# Fitting a minibinder to a CdvA-like coiled coil

How do you hold on to a surface that is both greasy and charged? The target, a CdvA-like coiled-coil domain-containing protein from Thermoprotei, presents helical leucines and isoleucines bordered by lysines and arginines, with a loop alongside. A binder must cover the hydrocarbon while leaving the charges either water or a partner.

Target sequence: MIREFSNVKDLIGYIDSKLMDLRKEFGEVIRYVEELRRKAEAQKKISSILTKLGAEARLVTQAVEIDLKSVKIAFNPSAEYELRYYERYIEDLNQKINKLASMRKDLDAVSTELSELPARIIVMLKDDIPDLIILKL

Starting binder, 72 residues: SDEIDEIVDRYSEEKFDELMDELFELLEEMYGDGDDADDVDDDDGFDEEFEMMLDALDSFRSEVKRAYARRA

This is the structural model for those sequences.
């Protein structure tokens, strides 16, 4: 996606807003992942007891995975299944936050100079994160 | 039958009861929601799986308890 900003202050405002949104999401997802970890641990203990009793077949689950060409559909997955995917999602979020935070710091160091340029600010975004900033006079 | 007889041979009734109590506690931890349990008019799809598991384990417990009683 390509966006134009009127000035560097507006670009920094976009980055700050995105950081806030991603950090809020990170906090919410971490809380859910902690719940998933507790559920996955409980499931492991349940499975262990059922194995001791020779009764694994007594615990019926409705979990189904359907693998379409472009996407997977998981119906009622186990906590351990969900946990694997949410952990990858958190790692991706963390990488995005770290990249934006580094950009924010770097742009802040040159913001005065950029503010003095009578240039159009054209930004190429990848996953809502600046990939290239074009200054066009 | 053979599965239940092996349990009764391997575990005392007291130990079996302890294992079953632990199973029910773990199921409640895994599926239960004590803080939001008051909403009776909600249709929680996850509650159906939880109820099915409880019913299956209650039935299993009853089978084994009857086997202990037969051997007493």
């Amino acid at each position: 996606m390509i966006r134009e900003f009127s000035n560097v202050k507006d670009l920094i405002g976009y980055i700050d807003s995105k950081l806030m949104d991603l950090r809020k999401e990170f906090g919410e997802v971490i809380r859910y992942v902690e719940e998933l970890r507790r559920k996955a641990e409980a499931q492991k203990k349940i499975s262990s007891i059922l194995t001791k009793l020779g009764a694994e077949a007594r615990l019926v689950t409705q979990a189904v995975e359907i693998d379409l060409k472009s996407v997977k559909i998981a119906f009622n997955p186990s906590a351990e299944y969900e946990l694997r995917y949410y952990e990858r999602y958190i790692e991706d979020l963390n990488q995005k936050i770290n990249k934006l935070a580094s950009m924010r710091k770097d742009l802040d160091a040159v913001s005065t100079e950029l503010s003095e340029l009578p240039a159009r600010i054209i930004v190429m975004l990848k996953d809502d994160i600046p990939d290239l900033i074009i200054l066009k006079l | 039958s053979d599965e239940i007889d092996e349990i009764v041979d391997r575990y005392s009734e007291e130990k079996f009861d302890e294992l079953m109590d632990e199973l029910f506690e773990l199921l409640e931890e895994m599926y239960g929601d004590g803080d939001d349990a008051d909403d009776v008019d909600d249709d929680d799809g996850f509650d159906e799986e939880f109820e099915m598991m409880l019913d299956a384990l209650d039935s299993f417990r009853s089978e084994v308890k009857r086997a202990y009683a037969r051997r007493a």

Every structure and binding effect described here comes from prediction, and none from measurement. Each round makes swaps in the template, the best binder so far.

## L23F + F60A

Binder L23 rests on target I46, I49 and L50, and binder F60 on target A55 and R58. What happens when one grows and the other shrinks?

The pair is predicted to diminish binding, and no reliable pose emerges. The new ring may crowd its neighbours, or alanine may leave too much uncovered.

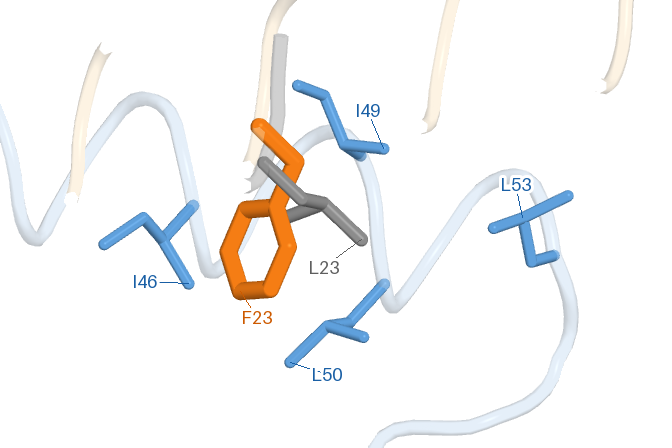
L23F, overlaid on the template's pose near target I46, I49, L50 and L53, with the old side chain gray, the new one orange and target residues blue. In every panel, a dashed line is a polar contact in that particular model; the description keeps to bonds found in a majority of the models.

## D33T

Binder D33 sits in a loop without lasting target contact. Does its charge matter?

Predicted binding stays about level. Threonine finds no partner either, so the position probably contributes little, and the template stays.

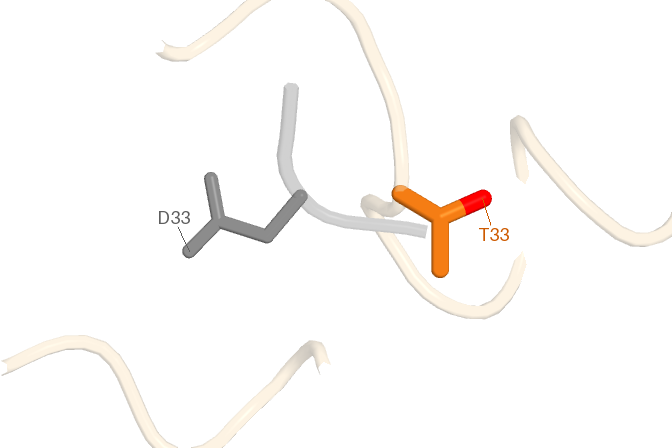
D33T, with no target residue near enough to draw.

## L26K + E49P

Binder L26 leans on target K45 and I46, while binder E49, in helix 4, hydrogen-bonds to target N76. How do lysine and proline fare?

Together they diminish predicted binding, leaving the pose uncertain. Proline lacks the backbone NH that a helix uses, and lysine brings like charge toward target K45. Either could contribute.

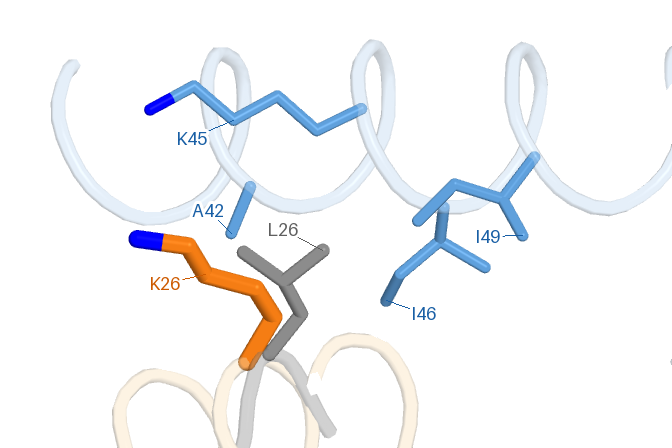
L26K, overlaid on the template's pose near target A42, K45, I46 and I49.

## R10I + F60T

Binder R10 only grazes target K52, whereas binder F60 lies against target A55 and R58. What do two beta-branched replacements do?

They are predicted to diminish binding, with no dependable pose. Both setbacks involving F60 suggest that its ring is useful, though each includes another swap.

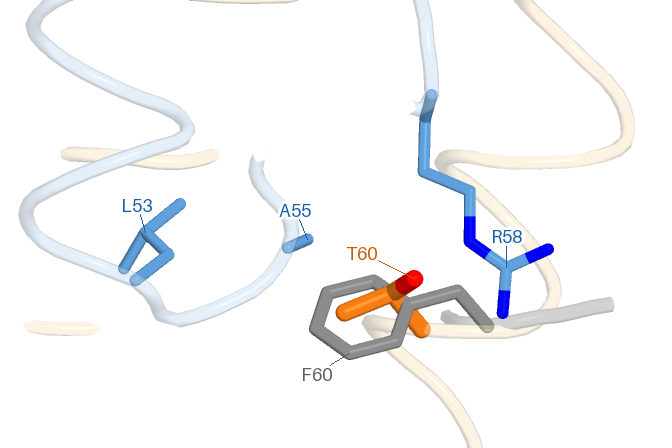
F60T beside target L53, A55 and R58.

## F16D + E63S

Binder F16 covers target L53, and binder E63 forms a salt bridge with target R58. Can small polar residues fill these roles?

Modelled binding diminishes, and the binder's placement becomes unclear. Aspartate is a poor companion for leucine, and serine cannot form a salt bridge, so both are suspects.

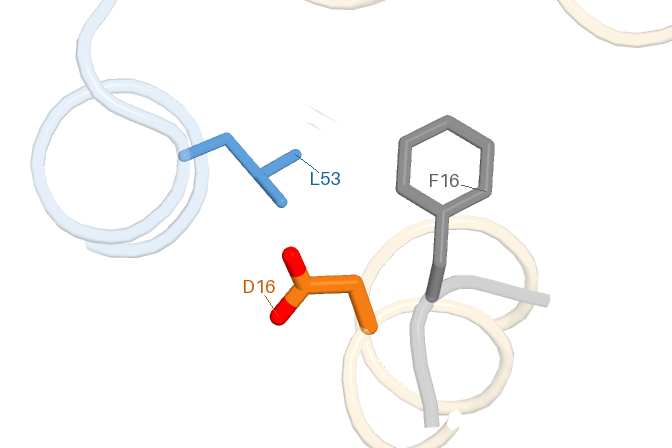
F16D beside target L53.

## L26N

Binder L26, in helix 2, touches target K45 and I46. What does a neutral amide do here?

Asparagine is predicted to boost binding, and this becomes the template. It keeps both contacts and adds target A42. Binder E29 also reaches A42 and forms a salt bridge with target R38, while binder I7 meets target L53. Binder Y11 loses its packing on L53, and binder E49 and E63 lose their links to target N76 and R58. The gain may reflect helix 2 settling differently along the patch's polar edge.

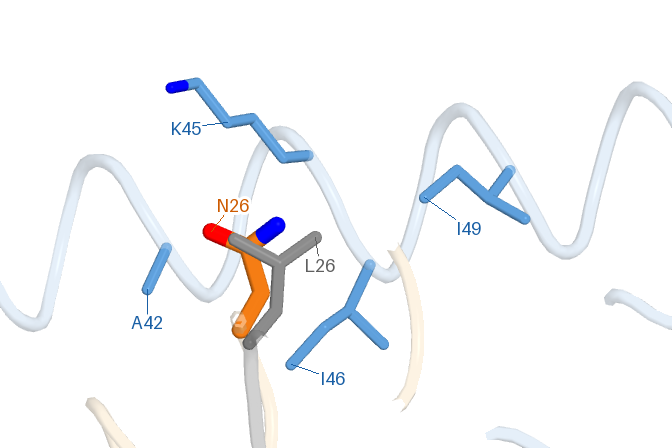
L26N among target A42, K45, I46 and I49.

## E22Y

Binder E22 lies against target I49. Would an aromatic ring suit that neighbour?

Predicted binding diminishes sharply, and no trustworthy pose remains. Glutamate may offer a useful combination, with hydrocarbon for I49 and negative charge in the vicinity of target K45. Tyrosine removes the charge and adds bulk.

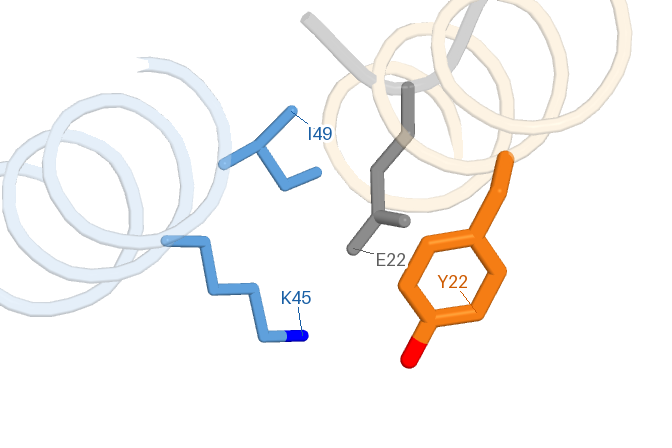
E22Y beside target K45 and I49.

## L23V + N26R

Binder L23 spans target I46, I49 and L50, and binder N26 meets target A42, K45 and I46. What follows from shortening one and charging the other?

Binding is predicted to change little, so the template stands. Valine gives up L50, which binder L57 now touches. Arginine keeps asparagine's partners but brings like charge close to K45, and binder E29 loses target R38 and A42. Binder Y11 and F60 gain packing on target L53 and A55, so gains and losses may cancel.

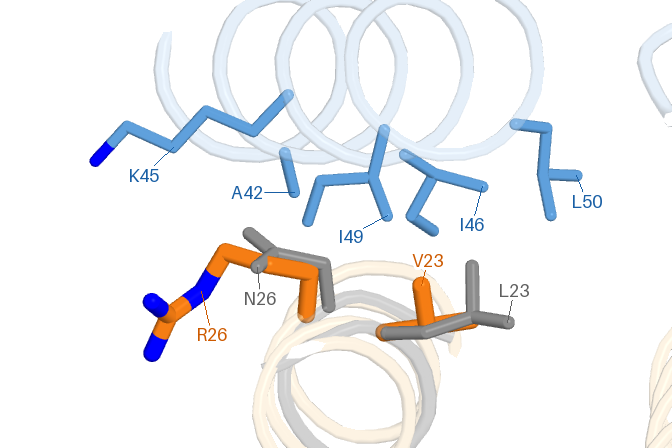
N26R and L23V among target A42, K45, I46, I49 and L50.

## M30R

Binder M30 nestles against target A42, Q43 and I46. Can another long, flexible side chain stand in?

Arginine is predicted to diminish binding greatly, and the model cannot place the binder with confidence. A likely reason is that it introduces positive charge at a largely nonpolar contact near target R38 and K39.

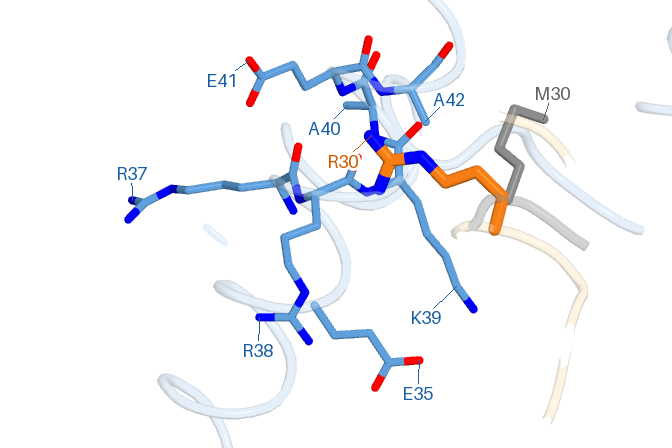
M30R, overlaid on the template's pose near target R38, K39 and A42.

## L19R + E49K

Binder L19 sits on target I49, and binder E49 just brushes target Q62. How does the site respond to positive charge at both?

A large drop in binding is predicted, with no settled pose. Arginine replaces a greasy contact, and both swaps add positive charge opposite a basic surface. Their separate effects are unknown.

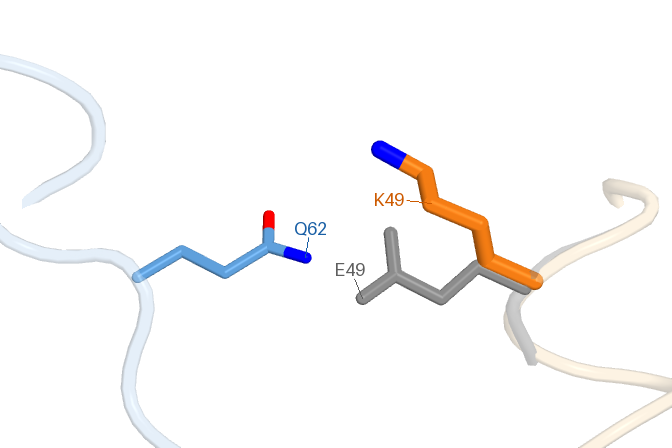
E49K, overlaid on the template's pose near target Q62.

## Y11D + M30Y

Binder Y11 packs against target K52 and hydrogen-bonds to its backbone, while binder M30 touches target A42, Q43 and I46. What if one position loses a ring and the other gains one?

The combination diminishes predicted binding. Aspartate scarcely reaches K52, despite their opposite charges. Tyrosine at 30 exchanges A42 for target K39, and binder L19 picks up target K52 and L53. Losing Y11's hold is a plausible cost, though the new ring may share the blame.

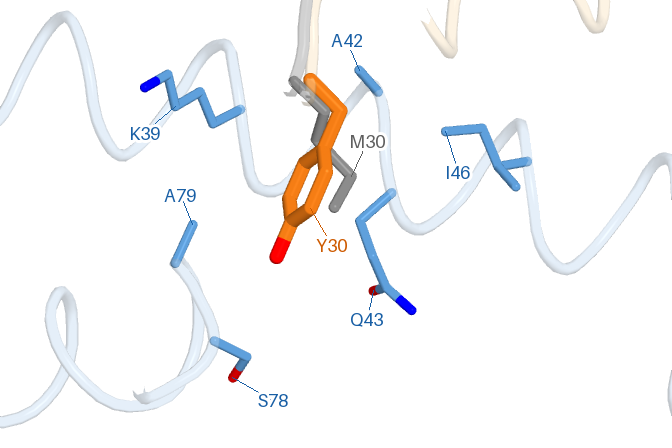
M30Y near target K39, A42, Q43 and I46.

## Y31H

Binder Y31 makes only glancing contact with target Q43. Does a smaller ring make a difference?

Hardly any change in binding is predicted, and the template is retained. Histidine merely skims target K39, suggesting a peripheral position.

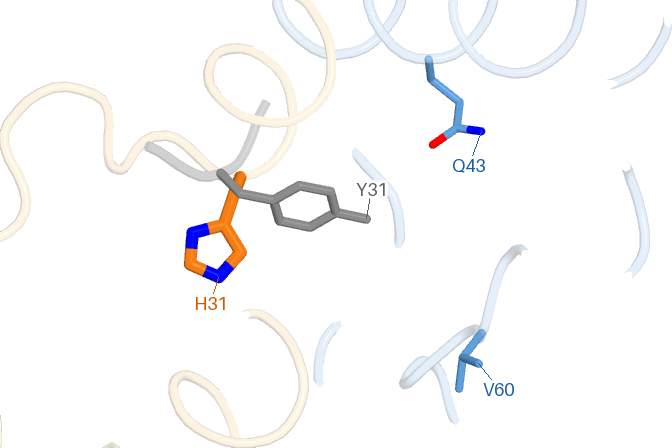
Y31H near target Q43 and V60.

## I7A + Y11I

Binder I7 touches target L53, and binder Y11 holds target K52 through packing and a backbone hydrogen bond. Will other nonpolar side chains serve?

These swaps are predicted to diminish binding severely, and the pose becomes unreliable. Alanine has little reach, and isoleucine lacks tyrosine's ring and hydroxyl, so the binder may lose its hold on this end of the target helix.

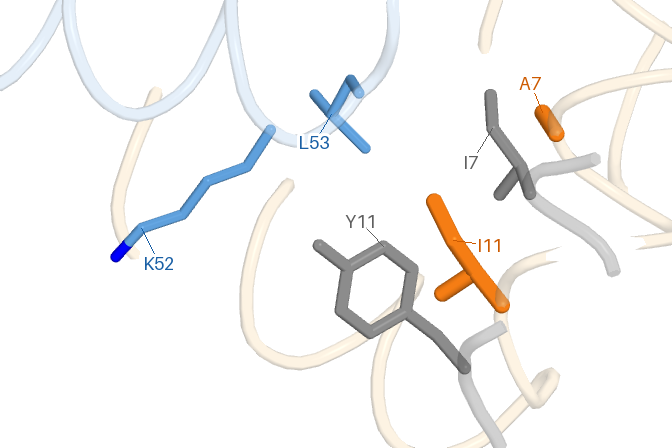
Y11I and I7A beside target K52 and L53.

## L23V + M30L

Binder L23 contacts target I46, I49 and L50, and binder M30 contacts target A42, Q43 and I46. What comes of shortening both while keeping them nonpolar?

The pair is predicted to boost binding and is carried forward. Valine retains only I49, and leucine lies against target K39 and Q43. Binder Y11 regains target L53, while binder E49 packs against target Q62 and hydrogen-bonds to its backbone. Trimming helix 2 may let other parts fit better, but neither swap is tested alone.

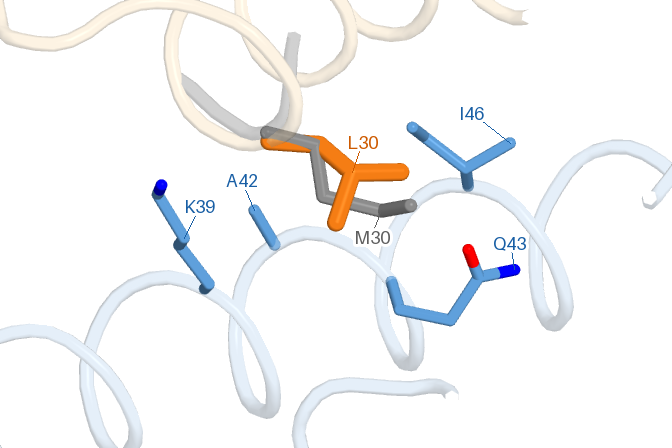
M30L among target K39, A42, Q43 and I46.

## V40R + S59Q

Neither binder V40, in helix 3, nor binder S59, in helix 4, has a persistent target contact. Can longer side chains find one?

Predicted binding is essentially unchanged. Both replacements stay clear of the target, which probably explains it, and neither is kept.

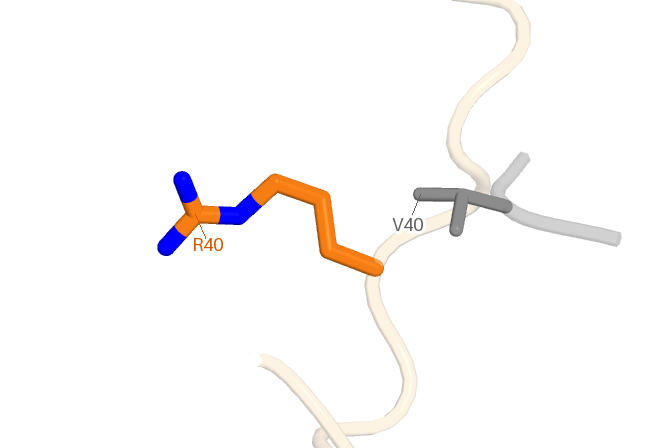
V40R, with the old binder overlaid on the new pose and no target residue near enough to draw.

## E6R + M53N

Binder E6 has no regular target partner, while binder M53 rests on L59 and V60 in the target's loop. What do a charge reversal and an amide bring?

They boost predicted binding and join the template. Arginine remains unengaged. Asparagine gives up L59 but still touches V60 and now hydrogen-bonds to its backbone, while a bond from binder E49 to target N76 is lost. Loops often expose backbone groups that an amide can satisfy, making M53N the likelier contributor, though it is not isolated.

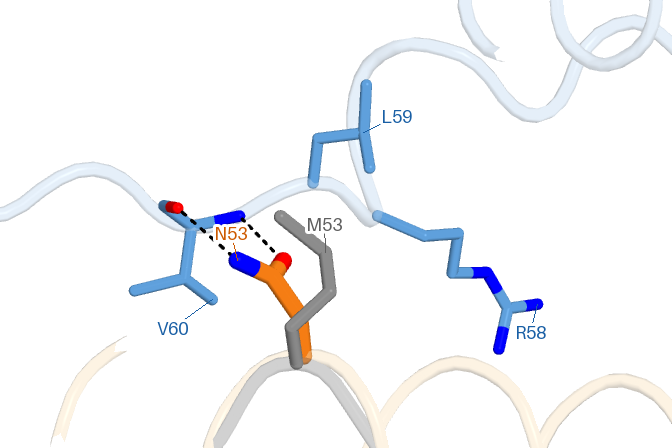
M53N beside target R58, L59 and V60.

## What the target asks of a binder

The best design carries E6R + L23V + L26N + M30L + M53N. It is predicted to bind far better than the starting binder, with a confidently modelled interface.

Final binder: SDEIDRIVDRYSEEKFDELMDEVFENLEELYGDGDDADDVDDDDGFDEEFEMNLDALDSFRSEVKRAYARRA

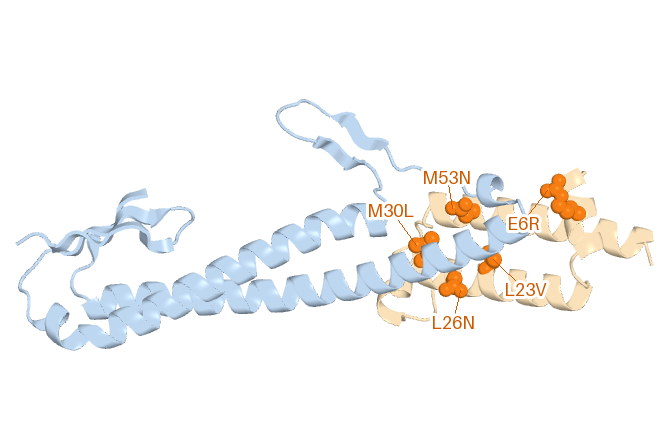
The final complex, with the target pale blue, the binder pale orange and side chains that differ from the start as orange spheres.

The predictions favor nonpolar cover for the target's helical patch. Binder I7, Y11, F16 and F60 surround target L53, binder L19 and V23 meet target I49, and binder L27 and L57 cover target I46 and L50. Compact side chains suit helix 2, with valine at 23 and leucine at 30 favored as a pair, and asparagine at 26 preferred to leucine.

Around the edges, the models favor acids and amides. Binder E29 pairs with target R38, binder E3 and E63 pair with target R58, and binder E22 lies on target I49. Along the target's loop, binder M52 and N53 meet V60, and binder E48 and E49 hydrogen-bond to Q62.

The clearest things to avoid, by these predictions, are tyrosine at binder position 22 and arginine at 30. Paired swaps also caution against stripping the rings from 11, 16 and 60, or making both 19 and 49 positive. The swaps tried at 31, 33, 40 and 59, on or beyond the fringe of the interface, offer little predicted benefit.